Interface mutations in a minibinder against a Pleurocapsales protein

The binder covers a largely hydrophobic surface with a polar rim, formed by strands, loops and a helix of a putative restriction endonuclease domain-containing protein from Pleurocapsales. All structures and outcomes described here come from computation rather than measurement.

Target sequence, possibly one domain of the protein: MIETINIKALANSITDEQFEQLCAQNRDTKFELTSQGELIVMSPTGSESGRQNGDLFGQIWYWNRQTKLGIVFDSSTGFTFPNDAKRSPDVSWIKKSRWDELTTKQKRKFAPIAPDFVIELLSPNERLSDVQSKMTEYQACGVKLGWLIYPDEKRVEIYRVGRETEVLLEPKNLSGEDLMPKLTVDLQEIF

Starting sequence of the 65-residue helical binder: RMSKEEIKDILMDKFEILIDKLGMTSEEARRLLRSIFKILMGDEFDEEELERLVDEALEEVLRRR

The predicted pose of the binder on its target:
């Protein structure tokens, strides 16, 4: 179960430097920060979720290696979203032109950019409603395509800018659509 | 300005969540909450005071079990 620690009762805000210090001092713990300033504490990923995450990342990475259309990021990577939230999607992809607009300093931090594409893999310790809210937030922040993958139910939710969420039951693969041309992700090792 | 009692109550609530729902050991939870509170409250309390509040909150949580 992922839980929220409300820092507003202790302080009015947390600075980027304080958040970075917290992450650096607690490398075994994954942190996010909501747009409301709430600190989210997550335990390390279990080995099965880690295996599934690695499989998803590897397929996106391989496609991107061949096409060179962008940059792929793993679950250890964080971004500062336009609503000031600090989130670390399980897999992220950013078009090359957008990534290249960032400065070297920005690339070395929680980059101030919403990815073009994200995956969130629901683990047994996460509440579906919490991850659905995060996917809606990503969509509102300009993420063009998002997948919420729910292995225990063999279910995928697809989030697209300006469209209702599509639910797929037991899909065999997922398409990167126009955003990520010729990407097909095989879900055989996930379900 | 928060009182020591208010801080202890917050710590107890967070210890219960970290231990019972996230499955942390009491030592893992203690180190994490100390780190968080030191970074966020370090200007209002000295380090020894914060450690005492953290330890007292953990002891109370464990006593209630």
């Amino acid at each position: 179960m992922i839980e929220t620690i409300n820092i507003k009762a202790l302080a009015n805000s947390i600075t980027d430097e304080q958040f970075e210090q917290l992450c650096a001092q607690n490398r075994d713990t994954k942190f996010e920060l909501t747009s409301q300033g709430e600190l989210i504490v997550m335990s390390p990923t279990g080995s099965e979720s880690g295996r599934q995450n690695g499989d998803l990342f590897g397929q996106i990475w391989y496609w991107n290696r061949q096409t060179k259309l962008g940059i792929v990021f793993d679950s250890s990577t964080g971004f500062t979203f336009p609503n000031d939230a600090k989130r670390s999607p399980d897999v992220s992809w950013i078009k090359k032109s957008r990534w290249d607009e960032l400065t070297t300093k920005q690339k070395r931090k929680f980059a101030p950019i919403a990815p073009d594409f994200v995956i969130e893999l629901l683990s047994p310790n996460e509440r579906l409603s919490d991850v659905q809210s995060k996917m809606t937030e990503y969509q509102a922040c300009g993420v063009k395509l998002g997948w919420l993958i729910y292995p225990d139910e063999k279910r995928v939710e697809i989030y697209r800018v300006g469209r209702e969420t599509e639910v797929l039951l037991e899909p065999k693969n997922l398409s990167g659509e126009d955003l990520m041309p010729k990407l097909t992700v095989d879900l055989q090792e996930i379900f | 300005r928060m009182s020591k009692e208010e801080i202890k109550d917050i710590l107890m609530d967070k210890f219960e969540i970290l231990i019972d729902k996230l499955g942390m050991t009491s030592e893992e939870a203690r180190r994490l909450l100390r780190s968080i509170f030191k970074i966020l409250m370090g200007d209002e309390f000295d380090e020894e005071e914060l450690e005492r509040l953290v330890d007292e909150a953990l002891e109370e949580v464990l006593r209630r079990r």

Each trial mutates the baseline, meaning the best design so far. Residues belong to the binder unless assigned to the target.

Trial 1 changes Lys21 to Tyr, Leu32 to Tyr and Leu33 to Ile. Lys21, in helix 1, lies against target Glu3. In helix 2, Leu32 meets target Asn26 and Phe31, while Leu33 grazes target Ile5. In the prediction, the combination seems to hurt binding severely. No reliable bound arrangement emerges, so contacts cannot explain the loss.

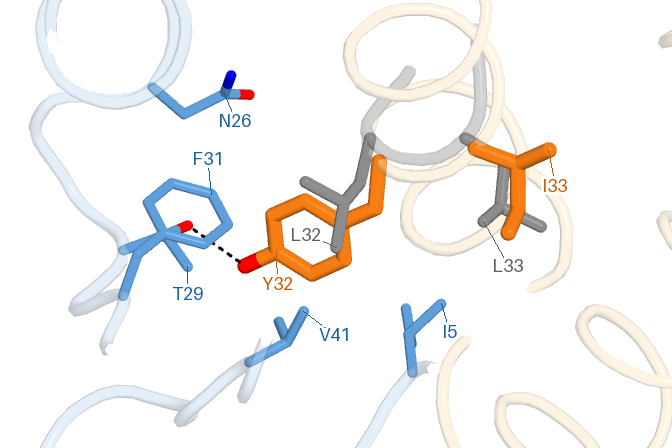
Leu32 to Tyr and Leu33 to Ile near target Ile5, Asn26 and Phe31, with old side chains gray, new ones orange and target residues blue. Each close-up shows one of several predicted models, with close polar atoms joined by dashes; only those that persist from model to model count as bonds in the text.

Trial 2 changes Leu22 to Phe, Leu32 to Phe, Ser35 to Glu and Phe37 to Ile. Originally, Leu22 covers target Met1, Glu3 and Val41, Leu32 meets target Asn26 and Phe31, Ser35 hydrogen-bonds to target Gln25 and Asn26, and Phe37 touches target Leu10. The variant is predicted to be a much weaker binder than the baseline. Phe22 reaches target Met42 and Ser43, but the serine's hydrogen bonds vanish and Ile36 leaves target Leu39. The bulkier residues may keep helix 2 from seating closely.

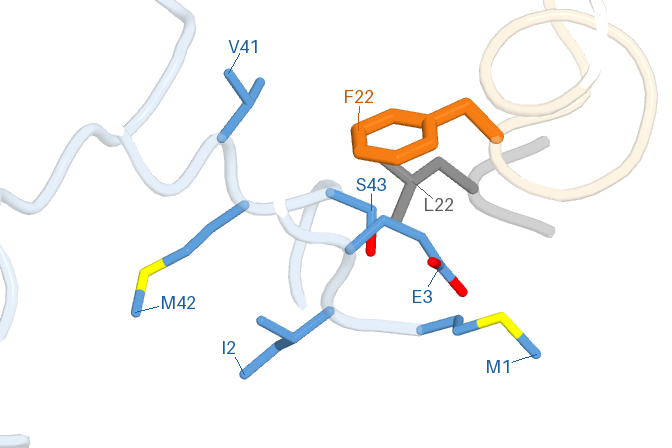
Leu22 to Phe near target Glu3, Val41, Met42 and Ser43.

Trial 3 changes Met2 to Pro, Asp13 to Glu, Leu22 to Val and Phe37 to Ser. Loop residue Met2 rests on target Ala9 and Leu10, sharing the latter with Phe37. Leu22 covers target Met1, Glu3 and Val41, and Asp13 has no lasting contact. Predicted binding holds, and the baseline is retained. Val22 meets target Glu3 and Ser43, Pro2 skims target Ala9, and Ser37 disengages. New packing of Leu18 against target Ile5 and Val41 may offset the losses.

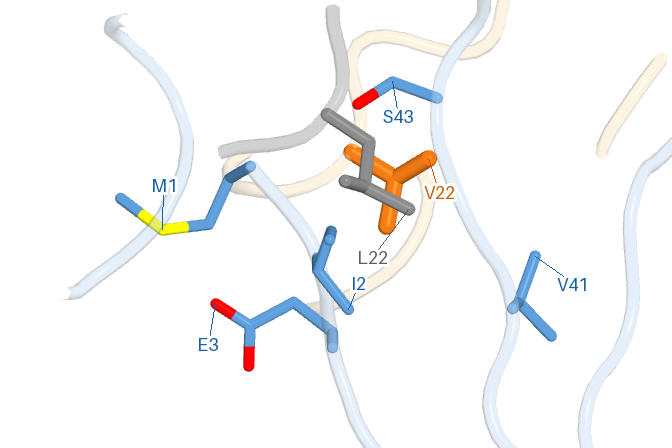
Leu22 to Val near target Met1, Glu3, Val41 and Ser43.

Trial 4 changes Ile36 to Thr, Phe37 to Ile and Met41 to Phe, all in helix 2. Ile36 sits against target Leu22 and Leu39, and the others against target Leu10. Given these mutations, the variant is expected to fall short of the baseline. Phe41 keeps its partner, but Thr36 only brushes target Leu22, and Leu40 loses target Ile7 and Ile14. Threonine is probably too small and polar for this hydrophobic patch.

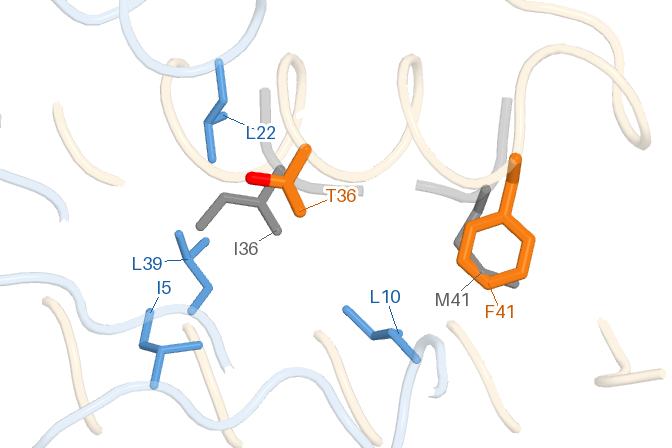
Ile36 to Thr and Met41 to Phe near target Leu10, Leu22 and Leu39.

Trial 5 changes Met2 to Leu, Leu32 to Asp and Leu40 to Phe. Met2 contacts target Ala9 and Leu10, Leu32 target Asn26 and Phe31, and Leu40 target Ile7 and Ile14. Affinity is estimated to be far lower than the baseline's. Phe40 extends to target Gln18 and Leu22, Asp32 trades target Phe31 for a hydrogen bond to target Thr29, and Ser35 loses its bond to target Gln25. Uncovering the target's aromatic ring plausibly costs more than the new bond returns.

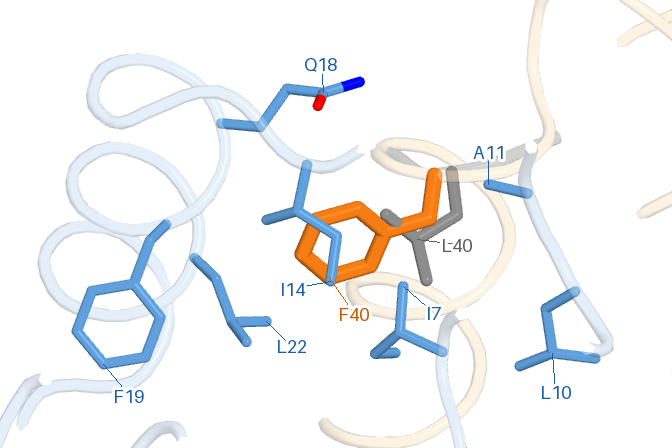
Leu40 to Phe near target Ile7, Ile14, Gln18 and Leu22.

Trial 6 changes Lys21 to Glu, Ile36 to Val, Phe37 to Leu and Leu40 to Tyr. Their respective target partners are Glu3; Leu22 and Leu39; Leu10; and Ile7 and Ile14. When these mutations enter the baseline, modelled binding declines. Glu21 puts a negative charge beside target Glu3, Val36 misses target Leu39, and Tyr40 exchanges target Ile7 for target Ala11. Ile39 also loses its backbone hydrogen bond to target Gln18. Both repulsion and poorer fit may contribute.

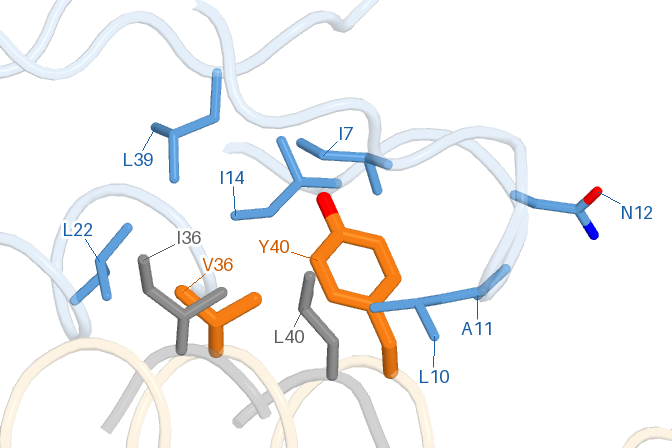
Leu40 to Tyr and Ile36 to Val near target Ile7, Ala11, Ile14 and Leu22.

Trial 7 changes Leu18 to Glu, Ser35 to Ala and Ile39 to Glu. Leu18 grazes target Val41, Ser35 bonds to target Gln25 and Asn26, and Ile39 lies along target Gln18, Gln21 and Leu22. The set appears to damage predicted binding badly, leaving no dependable model of the contacts. Placing carboxylates near nonpolar surface while removing the serine hydroxyl is a possible cause.

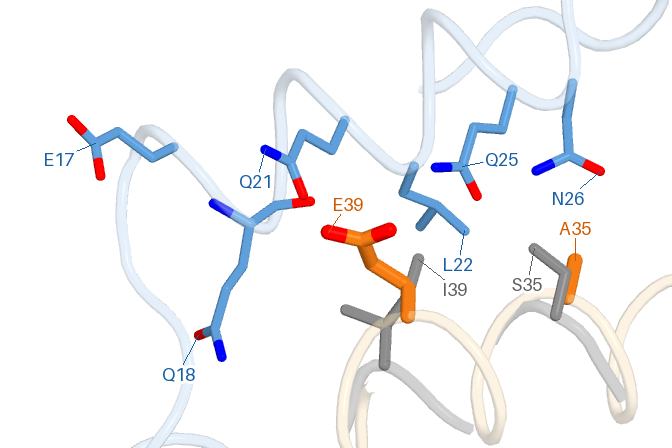
Ile39 to Glu and Ser35 to Ala near target Gln18, Leu22, Gln25 and Asn26.

Trial 8 changes Ile7 to Val, Lys14 to Tyr and Glu44 to Arg. Only Lys14, in helix 1, has a steady partner, target Ile5. The variant is a stronger predicted binder and becomes the baseline. Tyr14 spans target Ile5 and Leu10 and hydrogen-bonds to the backbone of target Asn6. Loop residue Arg44 bonds to the backbone of target Leu10, and Leu18 settles onto target Ile5 and Val41. Tyrosine likely suits a site offering both nonpolar side chains and exposed backbone, although its effect is not isolated.

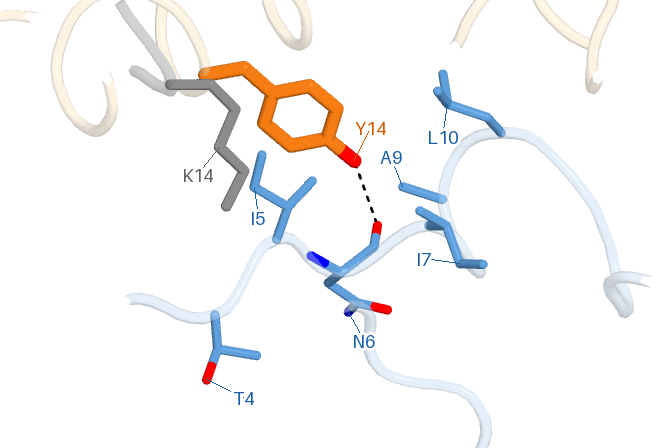
Lys14 to Tyr near target Ile5, Asn6 and Leu10.

Trial 9 changes Leu18 to Val, Leu22 to Ile, Ile39 to Thr and Arg44 to Glu. Both leucines touch target Val41, Ile39 follows the target helix, and Arg44 bonds to target Leu10. Computed binding worsens. Val18 no longer reaches target Val41, Ile22 loses target Met1, and Glu44 disengages. Thr39 keeps the backbone bond to target Gln18 but releases target Gln21 and Leu22, suggesting that side-chain coverage matters here too.

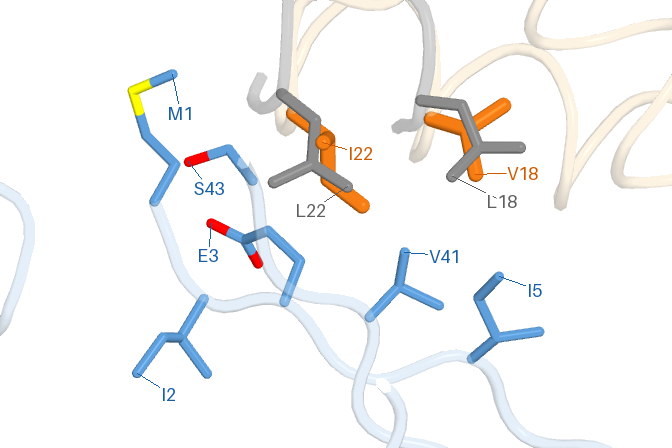
Leu22 to Ile and Leu18 to Val near target Met1, Glu3, Ile5 and Val41.

Trial 10 changes Tyr14 to Val, Ile36 to Phe, Phe37 to Trp and Leu40 to Phe. Tyr14 engages target Ile5, Asn6 and Leu10, while the others cover target Ile7, Leu10, Ile14, Leu22 and Leu39. The variant is expected to fall far short of the baseline. Val14 retains only target Ile5, Phe36 switches to target Ile7 and Leu10, and Leu18 loses its packing. The large rings may crowd helix 2 while the missing tyrosine loosens helix 1.

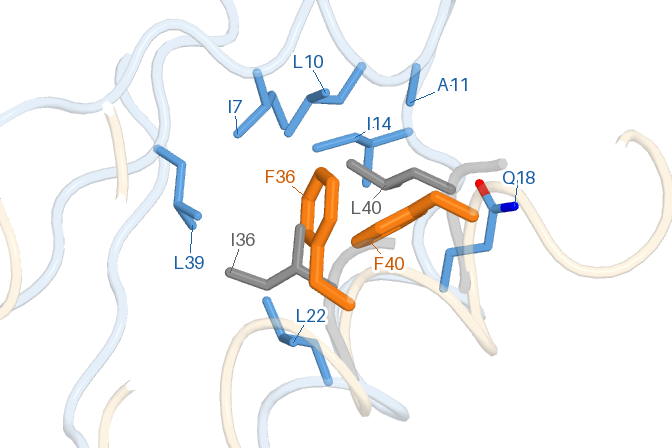
Leu40 to Phe and Ile36 to Phe near target Ile7, Leu10, Ile14 and Leu22.

Trial 11 changes Ile10 to Ala, Ile36 to Leu, Met41 to Leu and Glu59 to Ala. Ile10 and Met41 both touch target Leu10, Ile36 meets target Leu22 and Leu39, and Glu59, in helix 3, has no stable partner. Estimated affinity is higher than the baseline's, and all four mutations carry forward. Both leucines keep their predecessors' partners, Ala10 nearly withdraws, and Leu40 gains target Leu10. A subtly better fit is possible, but the contacts identify no clear cause.

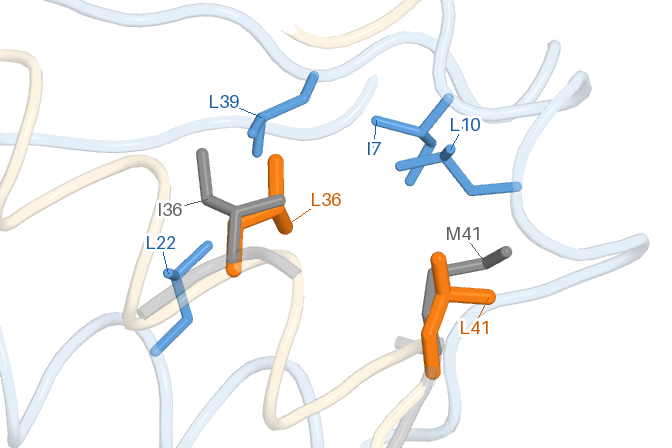
Ile36 to Leu and Met41 to Leu near target Leu10, Leu22 and Leu39.

Trial 12 changes Leu32 to Val, Leu36 to Lys and Leu40 to Glu. These successive turns of helix 2 cover target Phe31, then target Leu22 and Leu39, then target Ile7, Leu10 and Ile14. When the mutations are introduced, predicted binding declines steeply, and the binder cannot be placed with confidence. Burying charges on this nonpolar surface is the likely penalty.

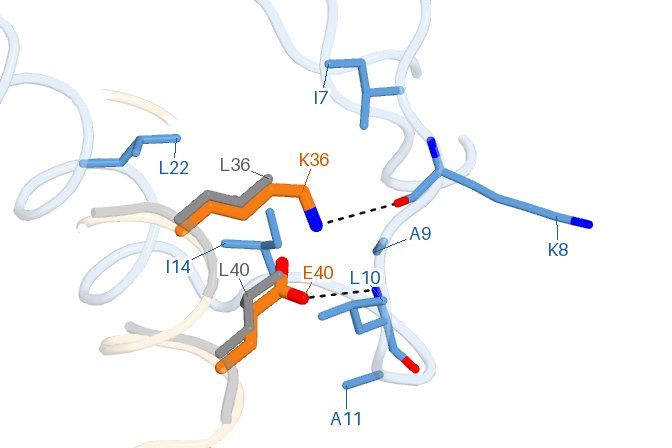
Leu40 to Glu and Leu36 to Lys near target Ile7, Leu10, Ile14 and Leu22.

Trial 13 changes Lys21 to Arg, Leu32 to Ser, Phe37 to Leu and Leu41 to Gln. Lys21 touches target Glu3, Leu32 target Phe31, and the others target Leu10. Together they seem to hurt modelled binding. Ser32 leaves target Phe31 and hydrogen-bonds to target Asn26, while Gln41 bonds to the backbone of target Leu10 as Arg44 lets go. The polar contacts apparently fail to repay the lost hydrophobic packing.

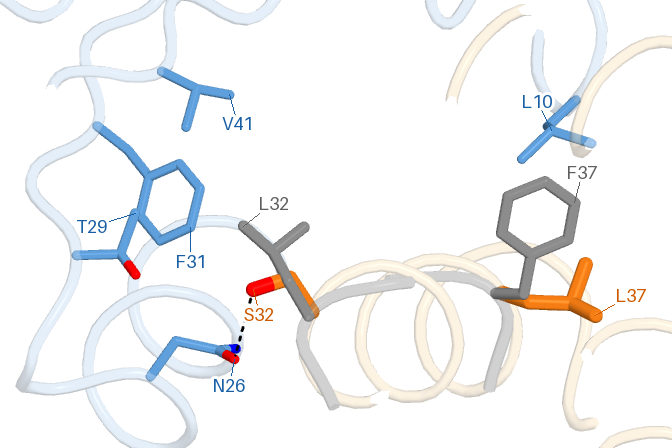
Leu32 to Ser and Phe37 to Leu near target Leu10, Asn26 and Phe31.

Trial 14 changes Leu18 to Glu, Leu32 to Gln and Ile39 to Leu. Leu18 covers target Ile5 and Val41, Leu32 target Phe31, and Ile39 target Gln18, Gln21 and Leu22. The result is a far weaker predicted binder than the baseline. Gln32 keeps target Phe31 and bonds to target Thr29, and Leu39 preserves most contacts. Glu18 hardly reaches its nonpolar neighbours, making that charge the leading suspect.

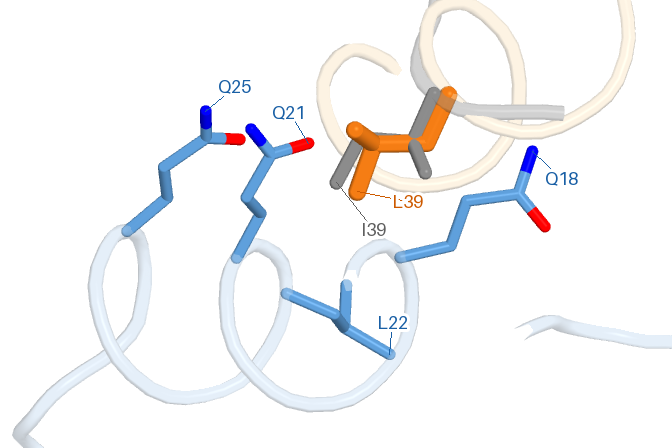
Ile39 to Leu near target Gln18, Gln21 and Leu22.

Trial 15 changes Met2 to Pro, Lys21 to Gly, Leu22 to Val and Phe37 to Ser. Met2 and Phe37 share target Leu10, Lys21 touches target Glu3, and Leu22 covers target Met1, Ile2, Glu3 and Val41. Predicted binding improves, and this variant becomes the baseline. Val22 meets target Glu3, Val41 and Ser43, Pro2 and Val7 touch target Leu10, and Leu40 adds target Ala11, although Ser37 disengages and Arg44 loses its bond. Smaller residues at 21 and 22 may accommodate the target strand better. Three of these mutations appear in the neutral trial 3, so the gain may depend on Gly21 or the altered background.

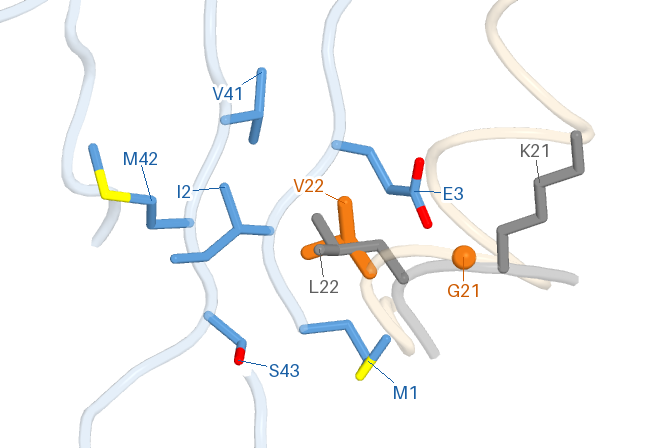
Leu22 to Val and Lys21 to Gly near target Met1, Glu3, Val41 and Ser43.

Trial 16 changes Ile17 to Val, Arg31 to Ala, Leu36 to Asn and Leu41 to Met. Ile17 meets target Glu3, Arg31 skims target Asn26, Leu36 covers target Leu22 and Leu39, and Leu41 touches target Leu10. Given these mutations, binding is expected to fall far below the baseline's. The binder shifts, Asn36 leaves target Leu39 and bonds to target Asn26, and Tyr14 loses its hydrogen bond. An amide in this hydrophobic position probably unsettles the interface.

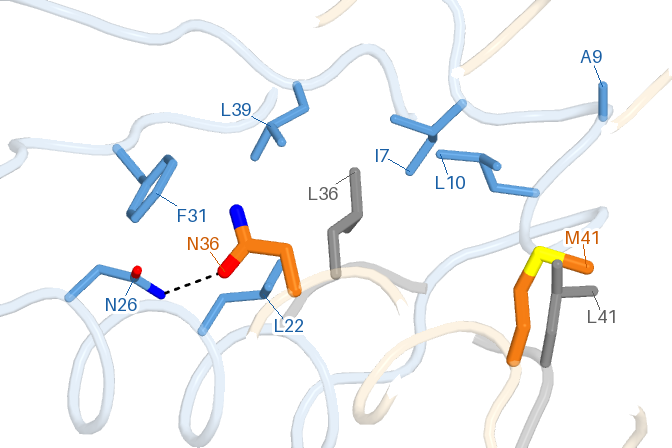
Leu36 to Asn and Leu41 to Met near target Leu10, Leu22, Asn26 and Leu39.

The best design is that of trial 15, which also carries the mutations of trials 8 and 11. Its interface is confidently modelled, and its predicted binding is far better than that of the starting design.

Final sequence: RPSKEEVKDALMDYFEILIDGVGMTSEEARRLLRSLSKILLGDRFDEEELERLVDEALAEVLRRR

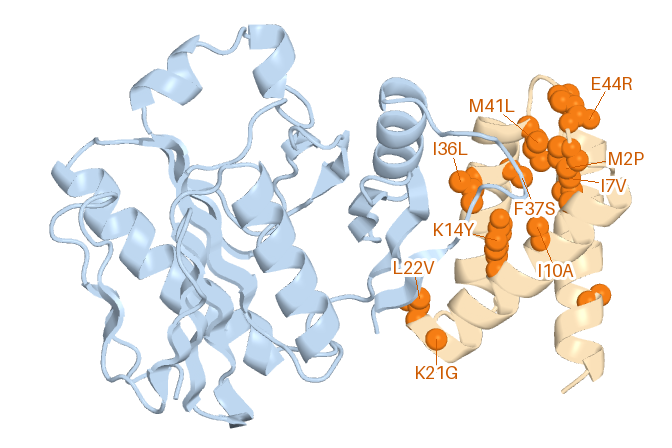
The final complex, with the target pale blue, the binder pale orange and side chains that differ from the start as orange spheres.

The predictions favor an aliphatic face on helix 2: Leu32 against target Phe31, Leu36 against target Leu22 and Leu39, Ile39 along the target helix, Leu40 among target Ile7, Leu10, Ala11 and Ile14, and Leu41 against target Leu10. Beside this face, the small, polar Ser35 bonds to target Gln25 and Asn26. On helix 1, they favor Tyr14, which combines packing with a bond to the target backbone, and Leu18 over target Ile5 and Val41. Small residues are accepted at positions 10, 21, 22 and 37.

The predictions disfavor designs with charge at 18, 36, 39 or 40, polar residues at 32 or 36, aromatic rings at 32, 36 or 40, or an acid beside target Glu3, and new hydrogen bonds do not appear to replace lost nonpolar coverage. Because every trial combines mutations, these preferences for individual positions remain inferences.